Biochemist: A methionine sits among leucines on the helical face of our target, a PAS domain S-box protein from Nostocales. We have a 92-residue minibinder against it.

The target sequence, possibly a single domain, is MCLELEPSQNILQSGQNQTLKSVKIDAKILQSLQLMLRGDRVAFVELIECYLTETPRLVQDISTAITTQDAQTLLNTAHQLKSSSASVGAIALAQLCKVLEAQGCSSKLENSLELISQLYQEYEQVKTALEKELAKEIP

The starting binder is SPEARKRYIKRAFRFANALYDLKELVGEISSLDPEIKKELLELLDKIQNGEFGGFEEVEEKLEEFIKKIPNKELAEVIRELLKEMREFIDSN

Structural biologist: That methionine is target M36. The binder's first helix runs past it, reaching from the target's acidic D40 and E46, over L47 and a cluster of serines, to K82 and K98. Every structure and binding outcome here is a computed prediction, with no assay behind it. Each variant edits the baseline, meaning the best binder so far, and is compared with it.

Biochemist: In helix 1, A12 grazes target M36, L37 and L47, while A16 rests on M36 and makes a backbone hydrogen bond to target S87. Tell me if A12→L with A16→P compromises binding.

Structural biologist: Yes, predicted binding is severely compromised. L12 meets target L47, and P16 meets target L33 and M36, but the S87 bond disappears, as does binder R5's salt bridge to target D40. Proline probably distorts the helix, though leucine may share the blame.

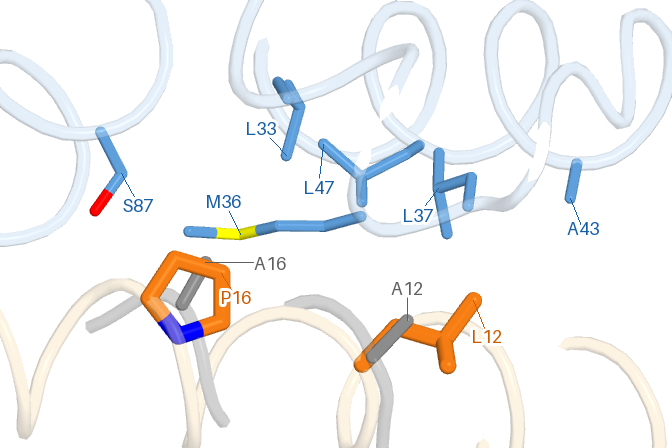
A16→P and A12→L near target M36, L47 and S87, with old side chains gray, new ones orange and target residues blue. In every panel, a dashed line is a polar contact in that particular model; the text goes by what most predictions agree on, which may be fewer bonds.

Biochemist: R5, early in helix 1, forms salt bridges with target D40 and E46 and leans on A43. The binder's loop residue F52 brushes target R38. Is R5→D with F52→Y harmful or helpful to the complex?

Structural biologist: Harmful, by prediction. D5 hardly reaches target E46, and Y52 still only brushes R38. Placing an acid beside an acidic patch is the likelier cause.

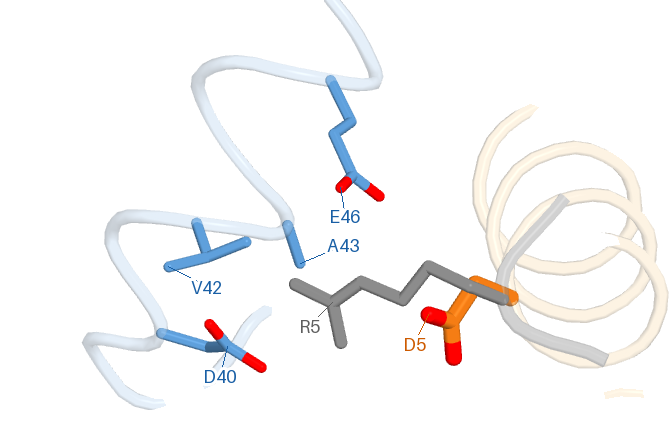
R5→D beside target D40, V42, A43 and E46.

Biochemist: F15 in helix 1 lies against target M36. Would the F15→Y variant be a stronger or a weaker candidate?

Structural biologist: Neither; it seems equivalent as modelled. Tyrosine keeps that contact, suggesting that either ring suits the methionine. The baseline stays.

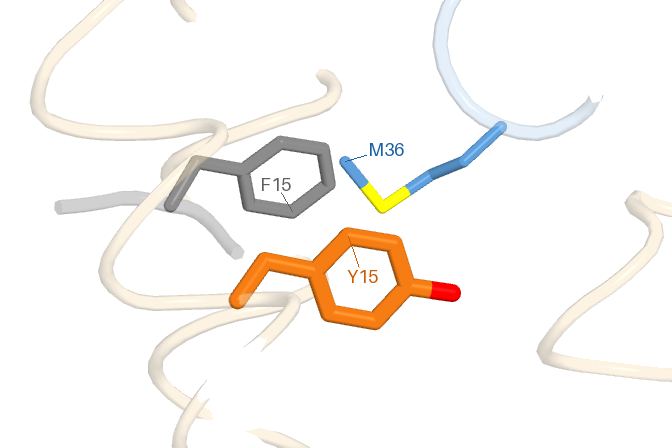
F15→Y beside target M36.

Biochemist: N17, midway along helix 1, touches target S83 and S84 and hydrogen-bonds to S87. Would N17→H, with R5→K at the salt-bridging arginine, be a step backward?

Structural biologist: Yes, predicted binding worsens sharply. K5 loses the salt bridges despite its charge. H17 stays against target S83 and S84 without bonding to S87, and binder D21 loses its hydrogen bond to target H79. Lysine may lack reach, or histidine may fit awkwardly; this pair cannot separate them.

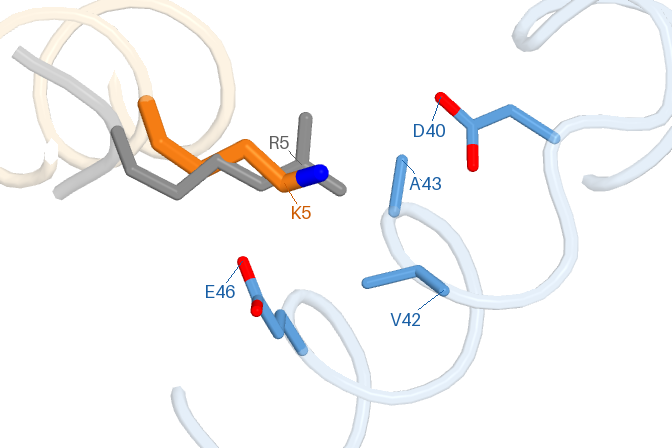
R5→K near target D40, V42, A43 and E46.

Biochemist: A12 has only glancing contacts, while E24, further along helix 1, pairs with target K82 and K98. After A12→N and E24→M, does the binder bind more or less avidly?

Structural biologist: Less avidly, the prediction suggests. N12 contacts target M36 and L37, and M24 contacts target K82, A86 and A94. Losing the salt bridges could be costly, as could pressing a polar amide against greasy side chains.

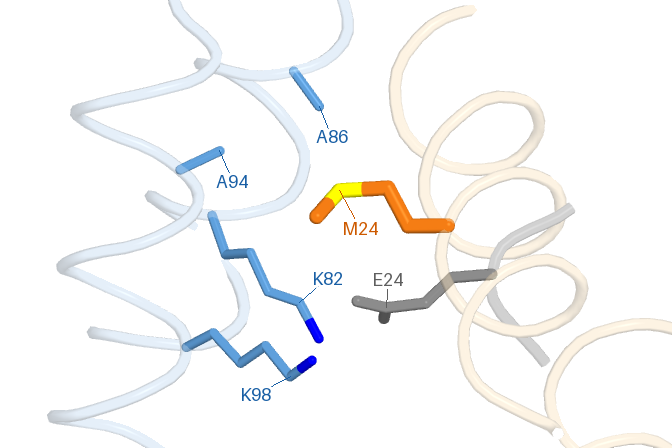
E24→M among target K82, A86, A94 and K98.

Biochemist: Neither R11 in helix 1 nor I69 in a loop has a lasting target contact. Does R11→H with I69→V improve recognition?

Structural biologist: No; predicted recognition is essentially unaffected, presumably because the replacements also stay clear of the target.

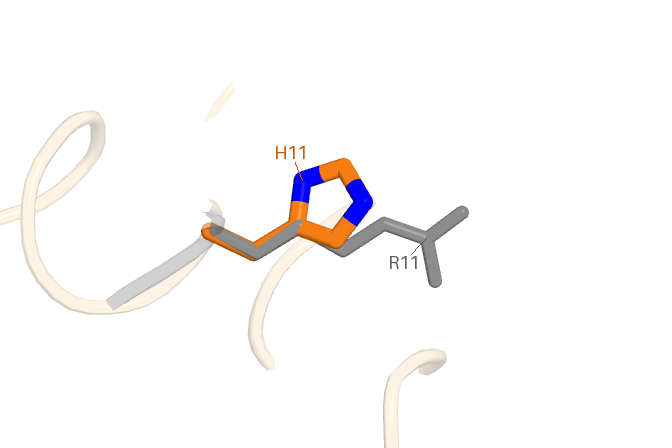
R11→H, with the old binder overlaid on the new pose and no target residue close enough to draw.

Biochemist: Return to A16, which touches target M36 and bonds to S87. Tell me if A16→E alone compromises binding.

Structural biologist: Yes, computed binding is compromised. Glutamate contacts target L33, M36 and S87, but the backbone hydrogen bond is gone. This largely nonpolar spot probably accommodates a long, charged side chain poorly.

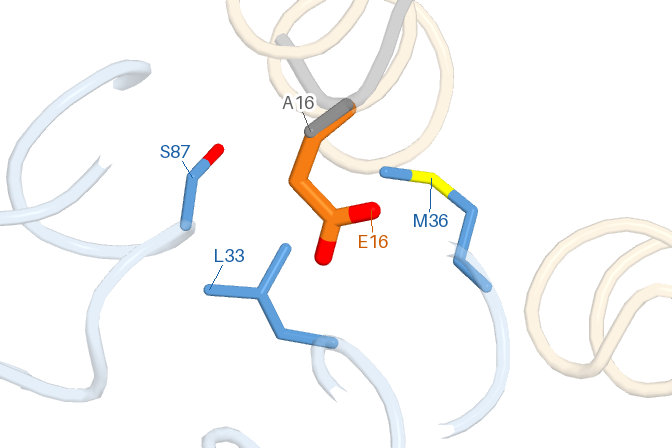
A16→E beside target L33, M36 and S87.

Biochemist: E28, late in helix 1, forms a salt bridge with target K98. Is E28→Y harmful or helpful alongside A16→G, at that same alanine against target M36?

Structural biologist: Harmful, as modelled. G16 keeps the bond to target S87 but loses M36, while Y28 trades its salt bridge for target L3 and L5. Either loss might matter, and glycine may also loosen the helix.

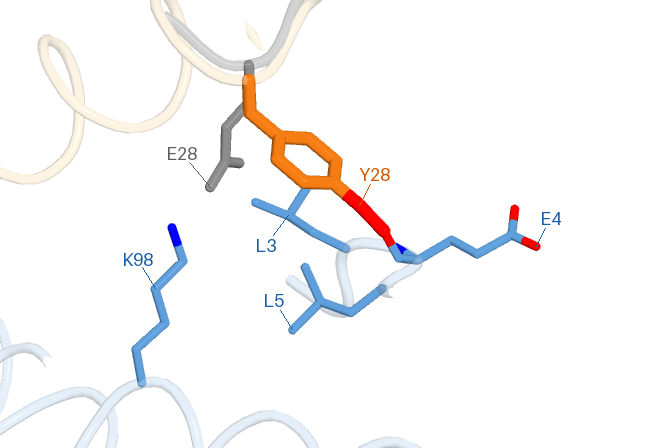
E28→Y near target L3, L5 and K98.

Biochemist: F13 in helix 1 nestles among target L47, C50, Y51 and S84, and F88 in helix 4 touches target L37. Would F13→Y with F88→W make a stronger or a weaker candidate?

Structural biologist: Stronger, it seems from the prediction, and both edits enter the baseline. Y13 keeps the ring's contacts and adds a hydrogen bond to target E54, while W88 settles against target M36. A hydroxyl reaching an acid at the edge of a greasy patch is a plausible gain, but the larger tryptophan could also be responsible.

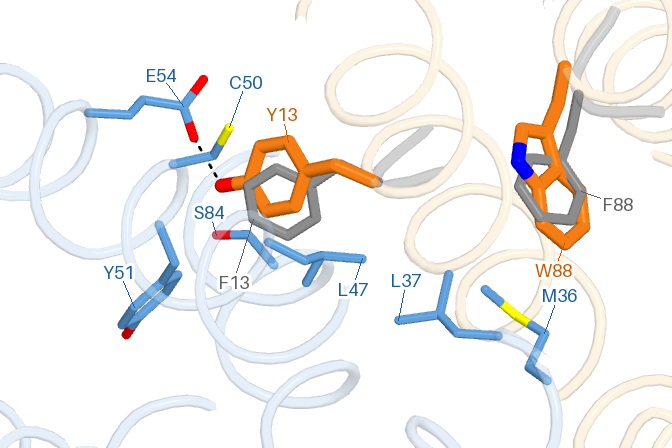
F13→Y and F88→W with target M36, L37, L47, Y51 and E54.

Biochemist: Would E28→D, shortening the partner of target K98, be a step backward?

Structural biologist: No, more like standing still in predicted binding. Aspartate keeps the salt bridge, so either acid apparently serves. The baseline retains E28.

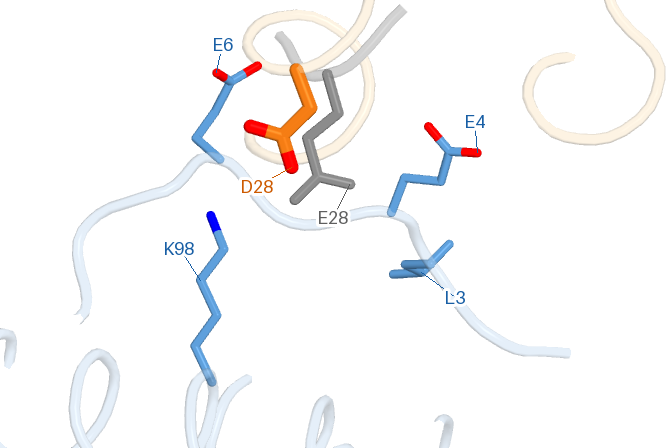
E28→D near target L3, E6 and K98.

Biochemist: After N17→Q, at the asparagine that bonds to target S87, does the binder bind more or less avidly?

Structural biologist: Apparently neither; computed binding looks unchanged. Q17 touches target S83 and S84 without that bond, which therefore seems dispensable. Its loss alone is unlikely to explain the earlier histidine variant.

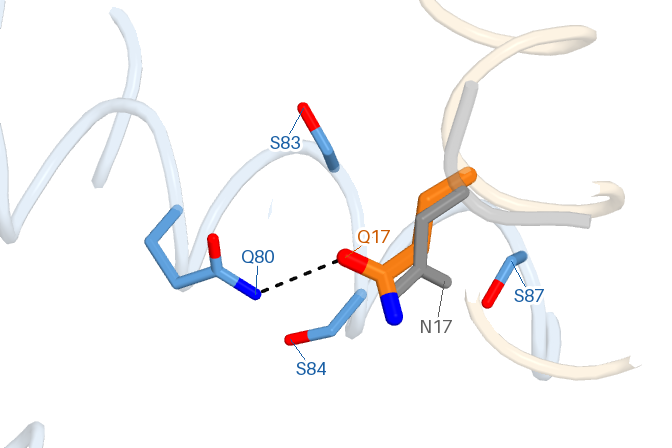
N17→Q beside target Q80, S83, S84 and S87.

Biochemist: R5 still pairs with target D40 and E46, and Y13 covers the patch around target L47 while bonding to E54. Does R5→N with Y13→K confer improved recognition?

Structural biologist: No, predicted recognition worsens. N5 manages only a hydrogen bond to target E46. K13 forms a salt bridge with target E54 and retains L47 and C50, but loses Y51 and S84. A charge pair may not replace the ring, though the arginine's removal confounds that reading.

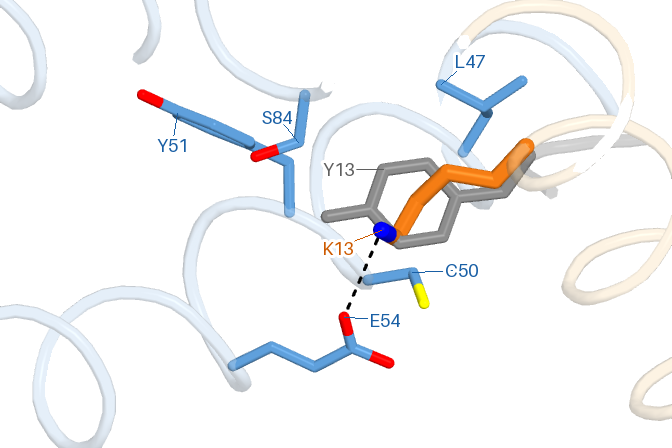
Y13→K among target L47, C50, Y51, E54 and S84.

Biochemist: Tell me if R5→F, replacing that salt-bridging arginine by itself, compromises binding.

Structural biologist: No, modelled binding is intact, though the baseline keeps R5. F5 lies across target V42, A43 and E46, and binder K6 picks up a salt bridge to E46. These contacts probably compensate, whereas aspartate, lysine and asparagine offer little packing here.

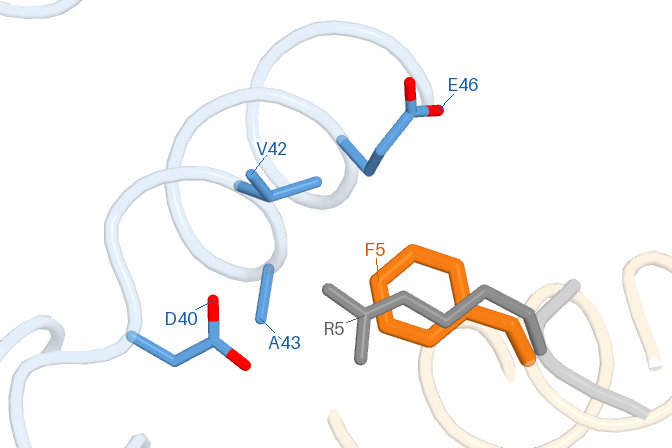
R5→F beside target D40, V42, A43 and E46.

Biochemist: L25 in helix 1 makes no consistent target contact. Is L25→F harmful or helpful?

Structural biologist: Neither; the prediction is roughly neutral. Phenylalanine finds no stable partner on the target either, so the extra bulk seems to add nothing.

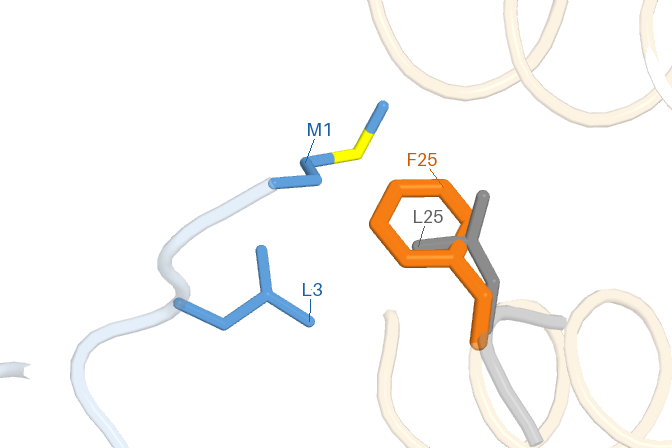
L25→F with target M1 and L3.

Biochemist: In the current baseline, Q48 in helix 2 only skims target S32 and M36. Would the Q48→A variant be a stronger or a weaker candidate?

Structural biologist: Stronger, by prediction, so A48 joins the baseline. It skims the same residues. Elsewhere, binder Y20 gains target I29, while binder A16, N17 and E24 ease away from target M36, S83 and K82, respectively. The contacts do not clearly explain the gain; perhaps a small side chain lets the binder settle differently.

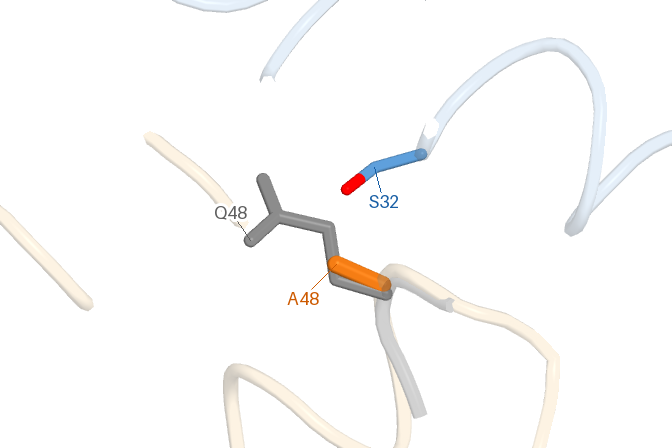
Q48→A beside target S32.

Biochemist: E73 in helix 4 rests against L3 in a target loop. Would E73→Q be a step backward?

Structural biologist: No, expected binding stands about still. Glutamine keeps the contact, which evidently needs no charge.

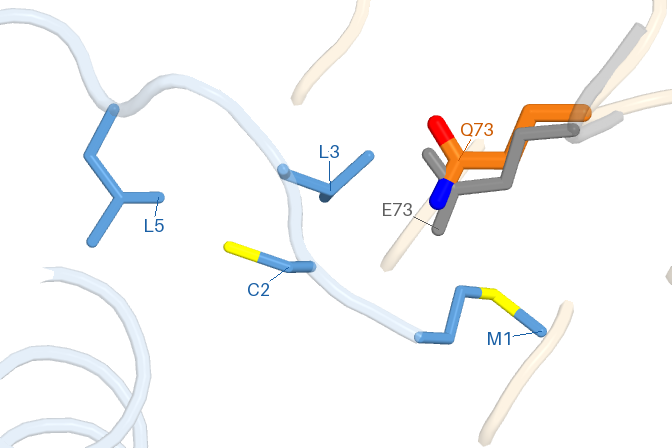
E73→Q near target M1, C2, L3 and L5.

Biochemist: N17 now touches target S84 and bonds to S87, while G27 in helix 1 has no regular target partner. After N17→T and G27→E, is binding more or less avid?

Structural biologist: Apparently neither, as computed. T17 contacts target S83 and S84 without the S87 bond, E27 stays unengaged, and binder E24 regains its salt bridge to target K82. Again, position 17's hydrogen bond looks optional. Neither edit is kept.

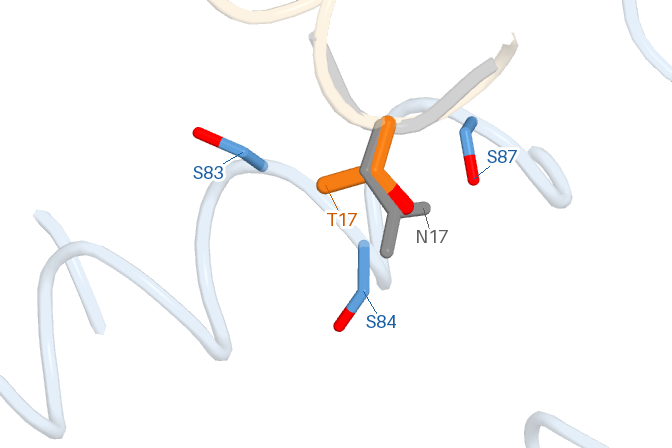
N17→T beside target S83, S84 and S87.

Biochemist: A48 just grazes target S32 and M36. Does A48→Y confer improved recognition?

Structural biologist: No, modelled recognition worsens. Y48 presses on target S32. Some contacts return, including binder A16's bond to target S87, but binder Y20 loses target I29 and S87, and binder N49 loses target L35. Bulk here plausibly shifts the binder's seating, consistent with alanine also outperforming glutamine.

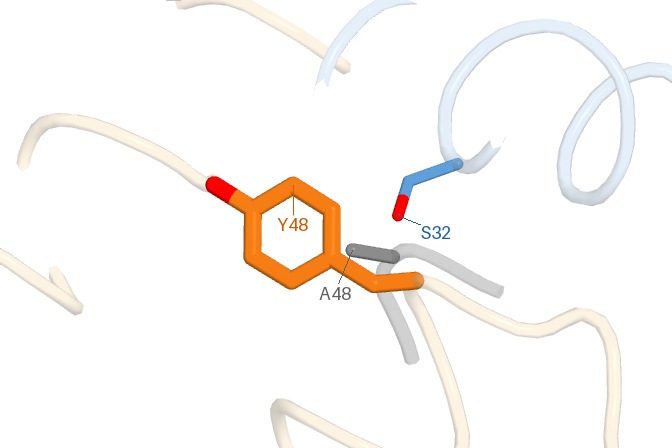
A48→Y beside target S32.

Biochemist: G27 in helix 1 and G53 in a loop both lack persistent target contacts. Tell me if G27→E with G53→D compromises binding.

Structural biologist: No, predicted binding is intact and about level, so the baseline stays. Neither new acid engages the target. Binder E24 again recovers its salt bridge to target K82, seemingly without net benefit.

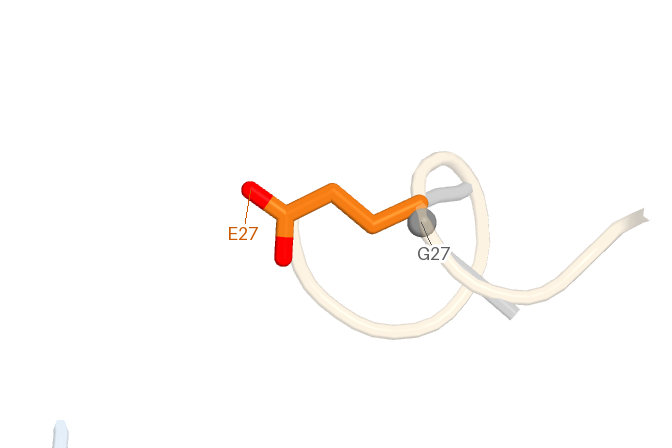
G27→E, with no target residue close enough to draw.

Biochemist: Which design comes out best overall?

Structural biologist: The one carrying F13→Y, Q48→A and F88→W. It is predicted to bind better than the start, with a confidently modelled interface.

Its sequence is SPEARKRYIKRAYRFANALYDLKELVGEISSLDPEIKKELLELLDKIANGEFGGFEEVEEKLEEFIKKIPNKELAEVIRELLKEMREWIDSN

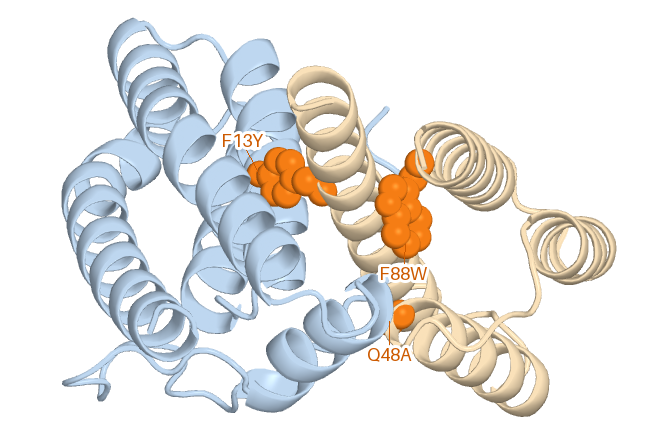
The whole final complex, with the target pale blue, the binder pale orange and the side chains changed by F13→Y, Q48→A and F88→W as orange spheres.

Biochemist: So what does this target want from a binder?

Structural biologist: The predictions favor a helix with a largely nonpolar middle and complementary charges toward its ends. Binder I9 and Y13 cover the patch around target L47, with the tyrosine also bonding to E54. Aromatics at binder positions 15 and 88 meet target M36, although Y13 and W88 are supported only as a pair. Binder Y20 lies against target I29, A86 and S87, while binder D21 and N49 hydrogen-bond to target H79 and S32, respectively.

At one end, binder position 5 suits arginine for salt bridges or phenylalanine for packing. At the other, acids at 24 and 28 face target K98. Alanine is favored at binder positions 16 and 48, and 17 accepts asparagine, glutamine or threonine.

The predictions argue most directly against glutamate at 16 and bulk at 48. From paired edits, they also caution against proline or glycine at 16, enlarging 12, removing the ring at 13, histidine at 17, losing the acids at 24 or 28, and aspartate, lysine or asparagine at 5. Edits confined to positions away from the target make little predicted difference.